The target is a cadherin-like beta sandwich domain-containing protein, with the sequence: MTIVNTHYFNVPVRVFELTTPTYKAYYDYPVVNSTYPKSVIVYELTEAPAGVTFGSVEVTPAGAPFVSSIAAGGRLIILADTDSQSTTEKTYQVAITLTTPTGSVRIDPQIINSPIRR

The starting binder is a nanobody (VHH), with the sequence: QVQLVESGGGSVQAGGSLRLSCAASGNIRRLTAMGWFRQGPGKEREGVASIKIYDGRTYYTDSVKGRFTISQDNAKNTIYLQMNSLKPEDTAMYFCAGDVGGNTEYLNPLLWDYWGRGTQVTVSS

Computed backbone of the complex, before any changes:
């Protein structure tokens, strides 16, 4: 019997409007170093101006082994690593787009470093 | 807390070169970008060049493209600005800056979290 322990990472995200449409986002963990065979990363919008939510998420490079969803009315992004077997260390970029009252705004990506998995 | 220390400023004749360095220390694991900004007499602080630490993307203001090069040494947590073909208009106090967030603009001084004390660059004609 093989038991796979899924590890949970919480990444709080705080967003501030400086001048429309200029925003500043802070990740509490701009880089996540996953040392576990399987992980779930939850991005939580813990501070944001009225009308600002997570709008979309994209993980690069293309074909990255993640399944994503946006939950809690745009206050959460849930990102699940679906790769339990990897022969190389990999670095992924998590590109997040905010929905704002004046449109969509892309912020700089958060980074995931993934180790060799067994 | 991040500390940024600039070095390499000085006086040079027009057409000359200088190399600025900025070493970051303290709680630097959160830094996502570093950059160079400058402020001339009676002018607002403006972005010169920036680099994203994790993917190496670089950004330059138009007036320095082809003359200035930003680079990084991640082992030393240090960035450099190689300034070639210097002009009197490049005379300014040069500041190193650090960013821990996700910015929508890459040379906007209002978006940067940490600042060094600056190093003077003077270019005589």
């Amino acid at each position: 019997m093989t038991i796979v322990n899924t590890h949970y990472f919480n990444v709080p995200v705080r967003v501030f409007e400086l001048t429309t449409p200029t925003y500043k986002a802070y990740y509490d963990y701009p880089v996540v170093n996953s040392t576990y065979p399987k992980s779930v990363i939850v991005y939580e919008l813990t501070e944001a101006p009225a009308g600002v939510t997570f709008g979309s998420v994209e993980v690069t490079p293309a074909g990255a082994p993640f399944v994503s969803s946006i939950a809690a009315g745009g206050r959460l992004i849930i990102l699940a690593d679906t790769d339990s077997q990897s022969t190389t260390e990999k670095t992924y970029q998590v590109a997040i787009t905010l929905t704002t009252p004046t449109g969509s705004v892309r912020i700089d990506p958060q980074i995931i470093n993934s180790p060799i998995r067994r | 807390q991040v500390q940024l220390v600039e070095s390499g400023g000085g006086s040079v004749q027009a057409g000359g070169s200088l190399r600025l360095s900025c070493a970051a220390s303290g709680n630097i694991r959160r830094l996502t970008a570093m950059g160079w900004f400058r402020q001339g007499p009676g002018k607002e602080r403006e972005g010169v060049a920036s680099i994203k630490i994790y993917d190496g993307r670089t950004y330059y203001t138009d007036s320095v493209k082809g003359r200035f090069t930003i680079s990084q040494d991640n082992a030393k947590n240090t960035i450099y600005l190689q300034m070639n073909s210097l002009k009197p208009e490049d005379t300014a106090m040069y500041f190193c800056a650090g960013d821990v967030g996700g910015n929508t603009e890459y040379l906007n001084p209002l978006l940067w979290d940490y600042w060094g004390r600056g190093t003077q660059v003077t270019v005589s004609s």

Residues are numbered sequentially along each chain, without an antibody numbering scheme. Every structure and binding outcome described here comes from calculation, and none from experiment.

The site combines target strands, around T22 to Y26 and I107 to I111, with the loop residues P30, V31 and D108. In the binder's CDR3, D99 and D113 form salt bridges with target K24, and G102 pairs its backbone with that of target A25. In CDR2, K52 forms a salt bridge with target D108 and Y54 lies against target V31 and I111, while T32 of CDR1 meets target P30. Each mutant is made from, and compared with, the best design so far, called the incumbent.

The first mutant, D to Y at position 113, is predicted to impair binding. The aspartate forms a salt bridge with target K24 and a hydrogen bond to target Y26, whereas the mutant cannot be placed reliably on the target. A bulky, neutral ring is plausibly a poor substitute for a carboxylate beside this lysine. The starting design remains the incumbent.

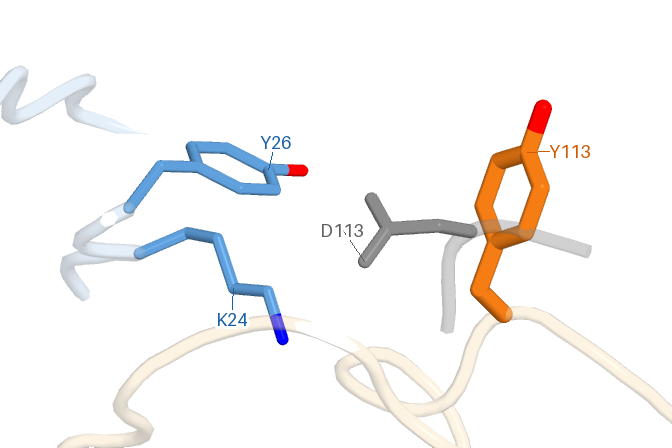
D to Y at position 113 is shown beside target K24 and Y26, with the old side chain gray, the new one orange and target residues blue. Here and below, any dashes link polar atoms that lie close in one sampled model; the description keeps to bonds found in a majority of the models.

With V to A at position 100 and G to S at position 102, predicted affinity rises. The smaller A100 still rests against target Y26. S102 keeps the backbone pairing with target A25, and its side chain adds contact with target Y27 and D108 and a hydrogen bond to Q110. Elsewhere, binder T104 gains backbone pairing with target Y23, and binder R30 is no longer near the similarly charged target R14. Serine may fill space that glycine leaves empty, although neither mutation is tested alone. Both are carried forward.

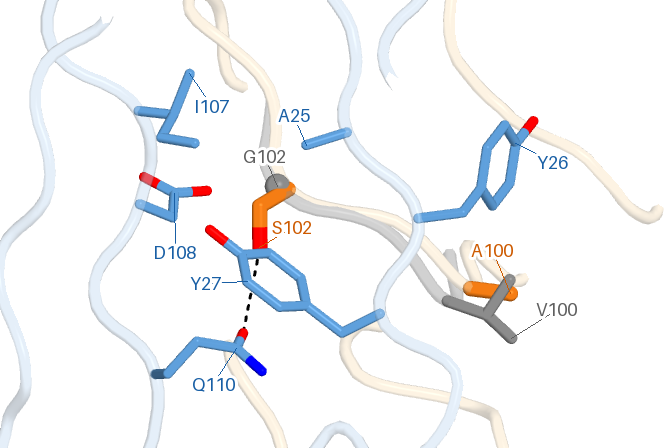
G to S at position 102 and V to A at position 100 are shown with target A25, Y26, Y27, I107, D108 and Q110.

Combining S to Y at position 102, Y to R at position 106 and L to V at position 110 is predicted to improve binding. Y102 retains the backbone pairing, lays its ring against target Y27, P30, P109 and Q110, and hydrogen bonds to the P30 backbone. Aromatic rings generally pack well against prolines. Binder R106 replaces a hydrogen bond to target D108 with a salt bridge, though it approaches the positive charge of the target's own R106. V110 only grazes target L18, which the leucine contacts more fully. The gains appear to outweigh these costs, but the credit cannot be divided, and all three mutations enter the incumbent.

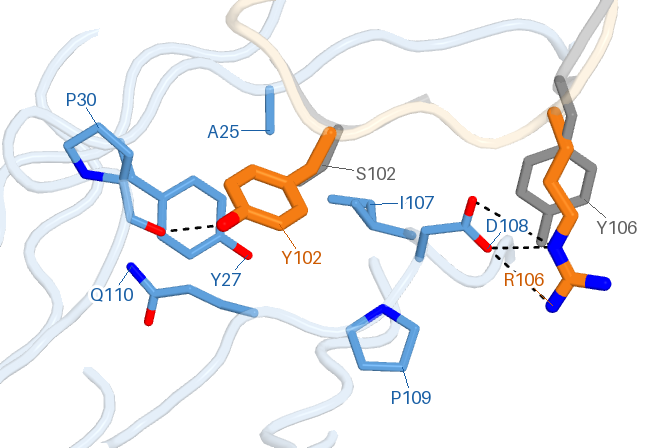
S to Y at position 102 and Y to R at position 106 are shown with target A25, Y27, P30 and I107 to Q110.

Predicted affinity falls sharply with I to T at position 28, D to S at position 55 and Y to D at position 102. Binder position 28 has no stable target contact in either form. S55 loses the aspartate's packing against target I111. D102 keeps the pairing with target A25 but gives up the ring contacts, and although it hydrogen bonds to the backbone of target D108, it brings two negative charges together. Either of these last two mutations could account for the loss.

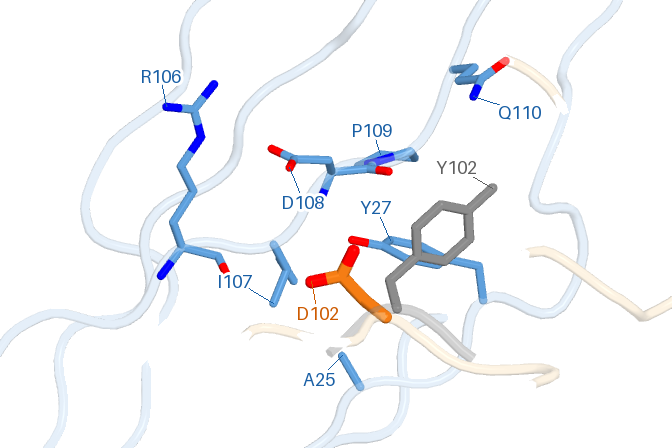
Y to D at position 102 is shown with target A25, Y27 and R106 to Q110.

On its own, D to S at position 55 is strongly disfavored by the calculation. The aspartate lies against target I111, while the shorter serine finds no lasting partner. Binder T104 also loses its hydrogen bonds to the backbone of target Y23, which suggests that this CDR2 position influences how CDR3 is seated.

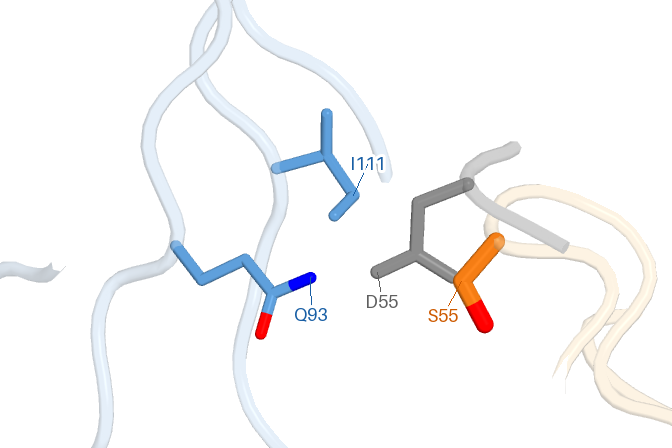
D to S at position 55 is shown with target Q93 and I111.

The next mutant carries D to G at position 99, G to D at position 101 and T to N at position 104, and its predicted binding is greatly reduced. In the incumbent, D99 pairs with target K24, G101 skims target K24 to Y26, and T104 hydrogen bonds to the target's Y23 backbone while resting against Y23, V105 and I107. The mutant yields no dependable model of the complex, so the lost salt bridge, crowding at position 101 and poorer packing at position 104 all remain conjectures.

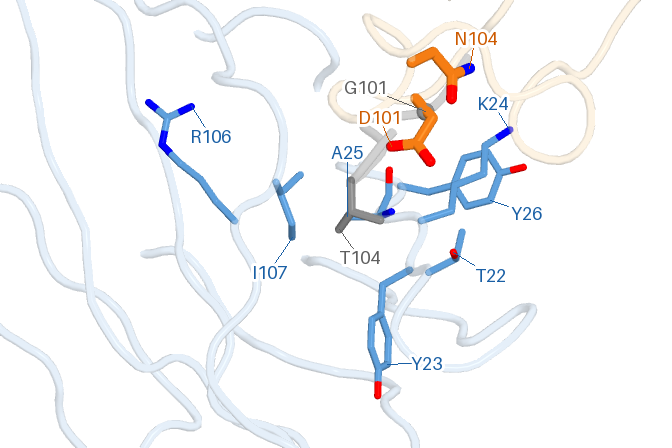
T to N at position 104 and G to D at position 101 are laid onto the incumbent's pose, beside target T22 to Y26, R106 and I107.

Together, Y to F at position 54 and R to I at position 57 are predicted to impair binding severely. F54 preserves the ring's contact with target P30 and V31. Isoleucine, however, loses the arginine's packing against target Q93 and P109 and its hydrogen bond to the P109 backbone, and the salt bridge from binder K52 to target D108 also disappears. The contacts point to position 57, without isolating it.

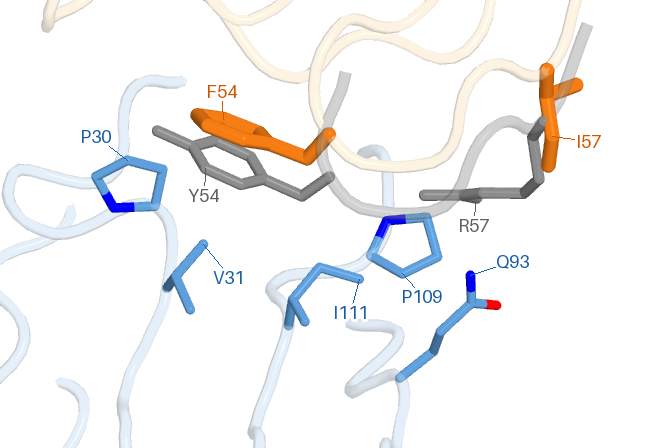
Y to F at position 54 and R to I at position 57 are shown with target P30, V31, Q93, P109 and I111.

The single mutation T to I at position 32 is favored by the calculation. Both side chains touch target P30, but isoleucine offers a larger, wholly nonpolar surface, which probably suits the proline ring better. Binder Y102 ceases to pack against that proline while keeping its hydrogen bond, and binder E105 gains packing against target T22. This mutant becomes the incumbent.

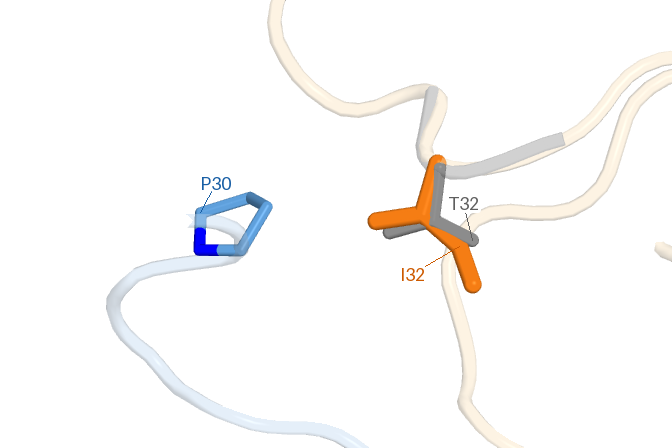
T to I at position 32 is shown with target P30.

When D to S at position 55 accompanies Y to D at position 102, predicted affinity falls steeply. In this incumbent, D55 hydrogen bonds to target Q93 as well as touching I111, and serine keeps only a glancing contact with Q93. D102 finds hydrogen bonds to target Y27 and the D108 backbone, but again sits near the charge of D108. Binder R57 also lets go of target Q93 and P109, so the disturbance extends beyond the mutated residues.

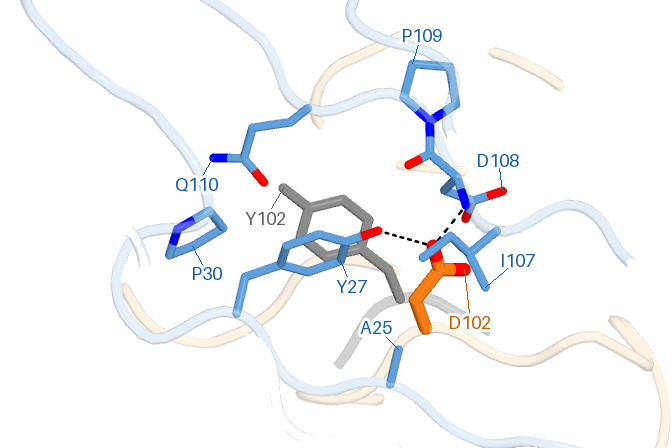
Y to D at position 102 is shown with target A25, Y27, P30 and I107 to Q110.

For D to L at position 99, predicted binding is much reduced. Leucine cannot form the aspartate's salt bridge and scarcely reaches target K24, while binder D55 and R57 lose some of their contacts. The missing charge pair is a likely cause, at least with the rest of the incumbent unaltered.

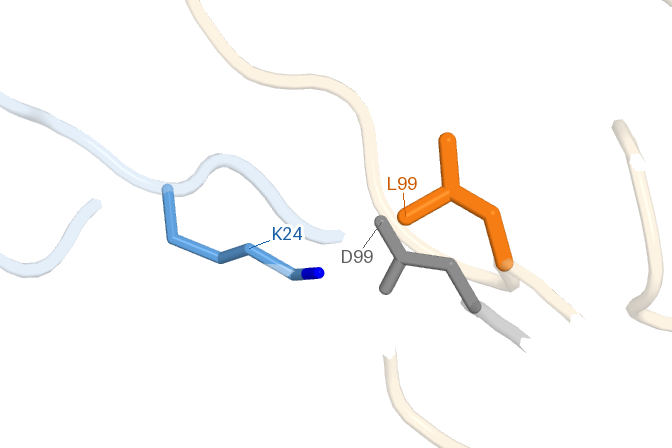
D to L at position 99 is shown with target K24.

A mutant with Y to V at position 54 and Y to D at position 102 is heavily disfavored by the calculation. V54 still meets target V31 and adds I111. D102 hydrogen bonds to target Q110 but loses the tyrosine's contacts with target Y27, P30 and P109. It also lies against target D108, which loses its salt bridge to binder K52. An acid here may upset the local charge pairing, though the valine could contribute too.

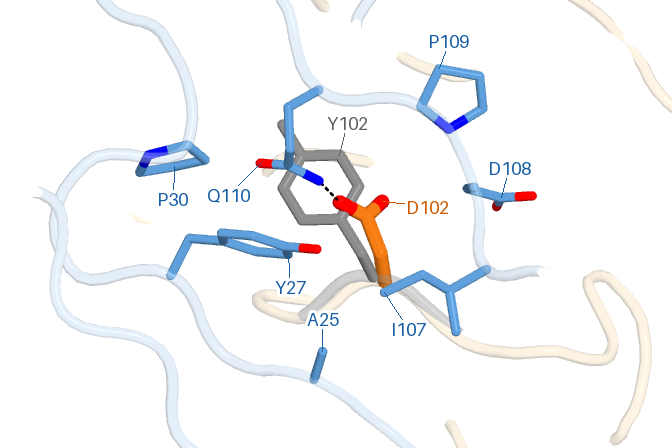
Y to D at position 102 is shown among target A25, Y27, P30 and I107 to Q110.

Changing Y to F at position 102 greatly reduces predicted binding. Phenylalanine keeps the backbone pairing with target A25 and packs against target Y27, P30, P109 and Q110, but it has no hydroxyl to bond with the P30 backbone. Binder R30 also comes close to target R14 again. Since the hydroxyl is the only chemical difference, its hydrogen bond probably helps to fix the loop in a way that ring packing alone does not.

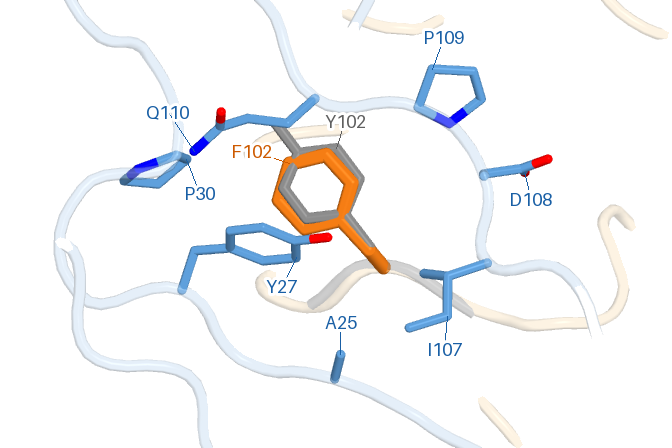
Y to F at position 102 is shown with target A25, Y27, P30 and I107 to Q110.

With D to S at position 55, D to M at position 99 and Y to D at position 102, predicted binding is essentially unchanged. S55 only brushes the target, M99 loses the salt bridge to target K24, and D102 bonds to target Y27 while lying near the charge of D108. Binder R57 disengages, but binder K52 gains hydrogen bonds to target Q93 and the D108 backbone. These may compensate in part, yet the contacts do not explain why this mutant holds level when the same mutations at positions 55 and 102 fare so poorly without M99. The incumbent is retained.

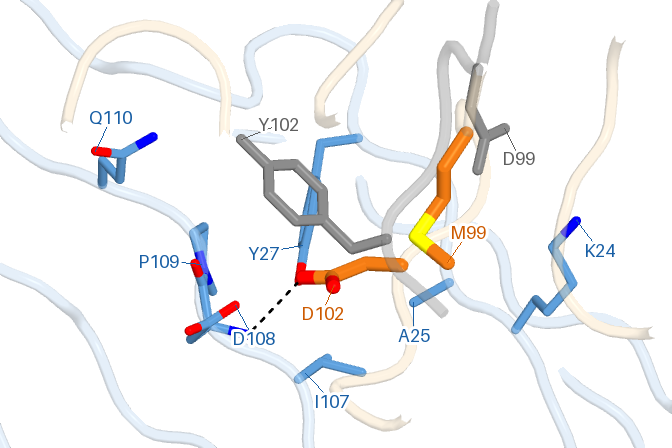
Y to D at position 102 and D to M at position 99 are shown with target K24, A25, Y27 and I107 to Q110.

The mutation N to L at position 103 is predicted to impair binding substantially. Both residues pair their backbone with that of target D108, and leucine adds contact with target K24, while binder E105 loses its packing against target T22. These modest changes do not account for so large an effect.

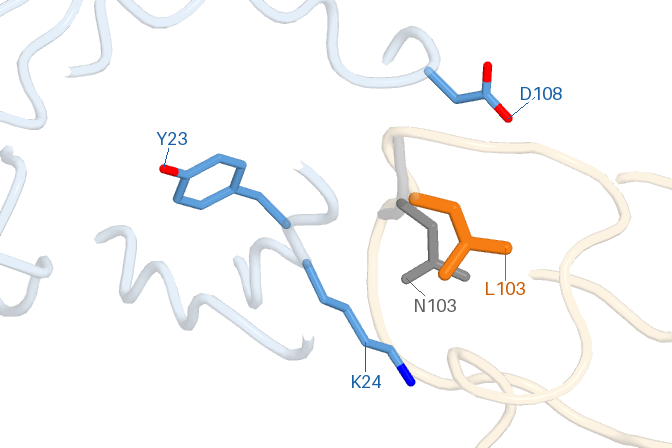
N to L at position 103 is shown with target Y23, K24 and D108.

On combining Y to D at position 102 with E to D at position 105, predicted affinity falls markedly. D102 again trades the ring contacts for a position near the like charge of target D108. D105, one methylene shorter than glutamate, loses both its hydrogen bond and its packing with target T22. The backbone bond between binder N103 and target D108 is lost as well, and the effects of the two mutations cannot be separated.

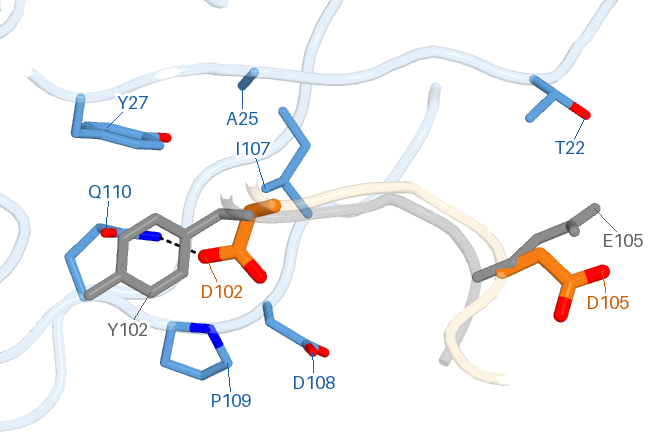
Y to D at position 102 and E to D at position 105 are shown with target T22, A25, Y27 and I107 to Q110.

The best design overall is therefore the incumbent carrying I32, A100, Y102, R106 and V110. Its predicted binding is far better than that of the starting design, and its interface is modelled with confidence.

Its sequence is: QVQLVESGGGSVQAGGSLRLSCAASGNIRRLIAMGWFRQGPGKEREGVASIKIYDGRTYYTDSVKGRFTISQDNAKNTIYLQMNSLKPEDTAMYFCAGDAGYNTERLNPVLWDYWGRGTQVTVSS

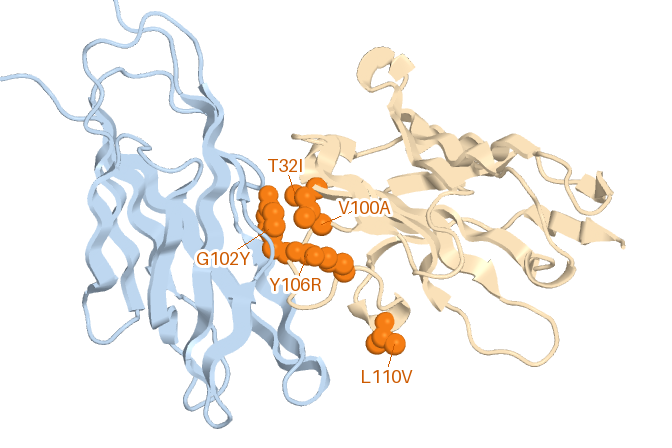
The whole final complex is shown with the target pale blue, the binder pale orange and the side chains that differ from the start as orange spheres.

The predictions favor a binder whose CDR3 pairs its backbone at positions 102, 103 and 104 with target A25, D108 and Y23, respectively. Tyrosine is preferred at position 102, with a ring for target Y27 and P109 and a hydroxyl for the P30 backbone, followed by asparagine at 103 and threonine at 104. Complementary charges flank this segment: binder D99 and D113 face target K24, and binder K52 and R106 face target D108. Binder D55, R57 and E105 supply polar side chains long enough to reach target Q93, P109 and T22, while binder I32, Y54 and L111 offer nonpolar surface to target P30, V31 and L18.

The calculation disfavors removing the hydroxyl at binder position 102, or introducing serine at 55, leucine at 99 or 103, or tyrosine at 113. An acid at 102, beside target D108, also seems best avoided, although it is tested only alongside other mutations and one such combination leaves predicted binding about the same.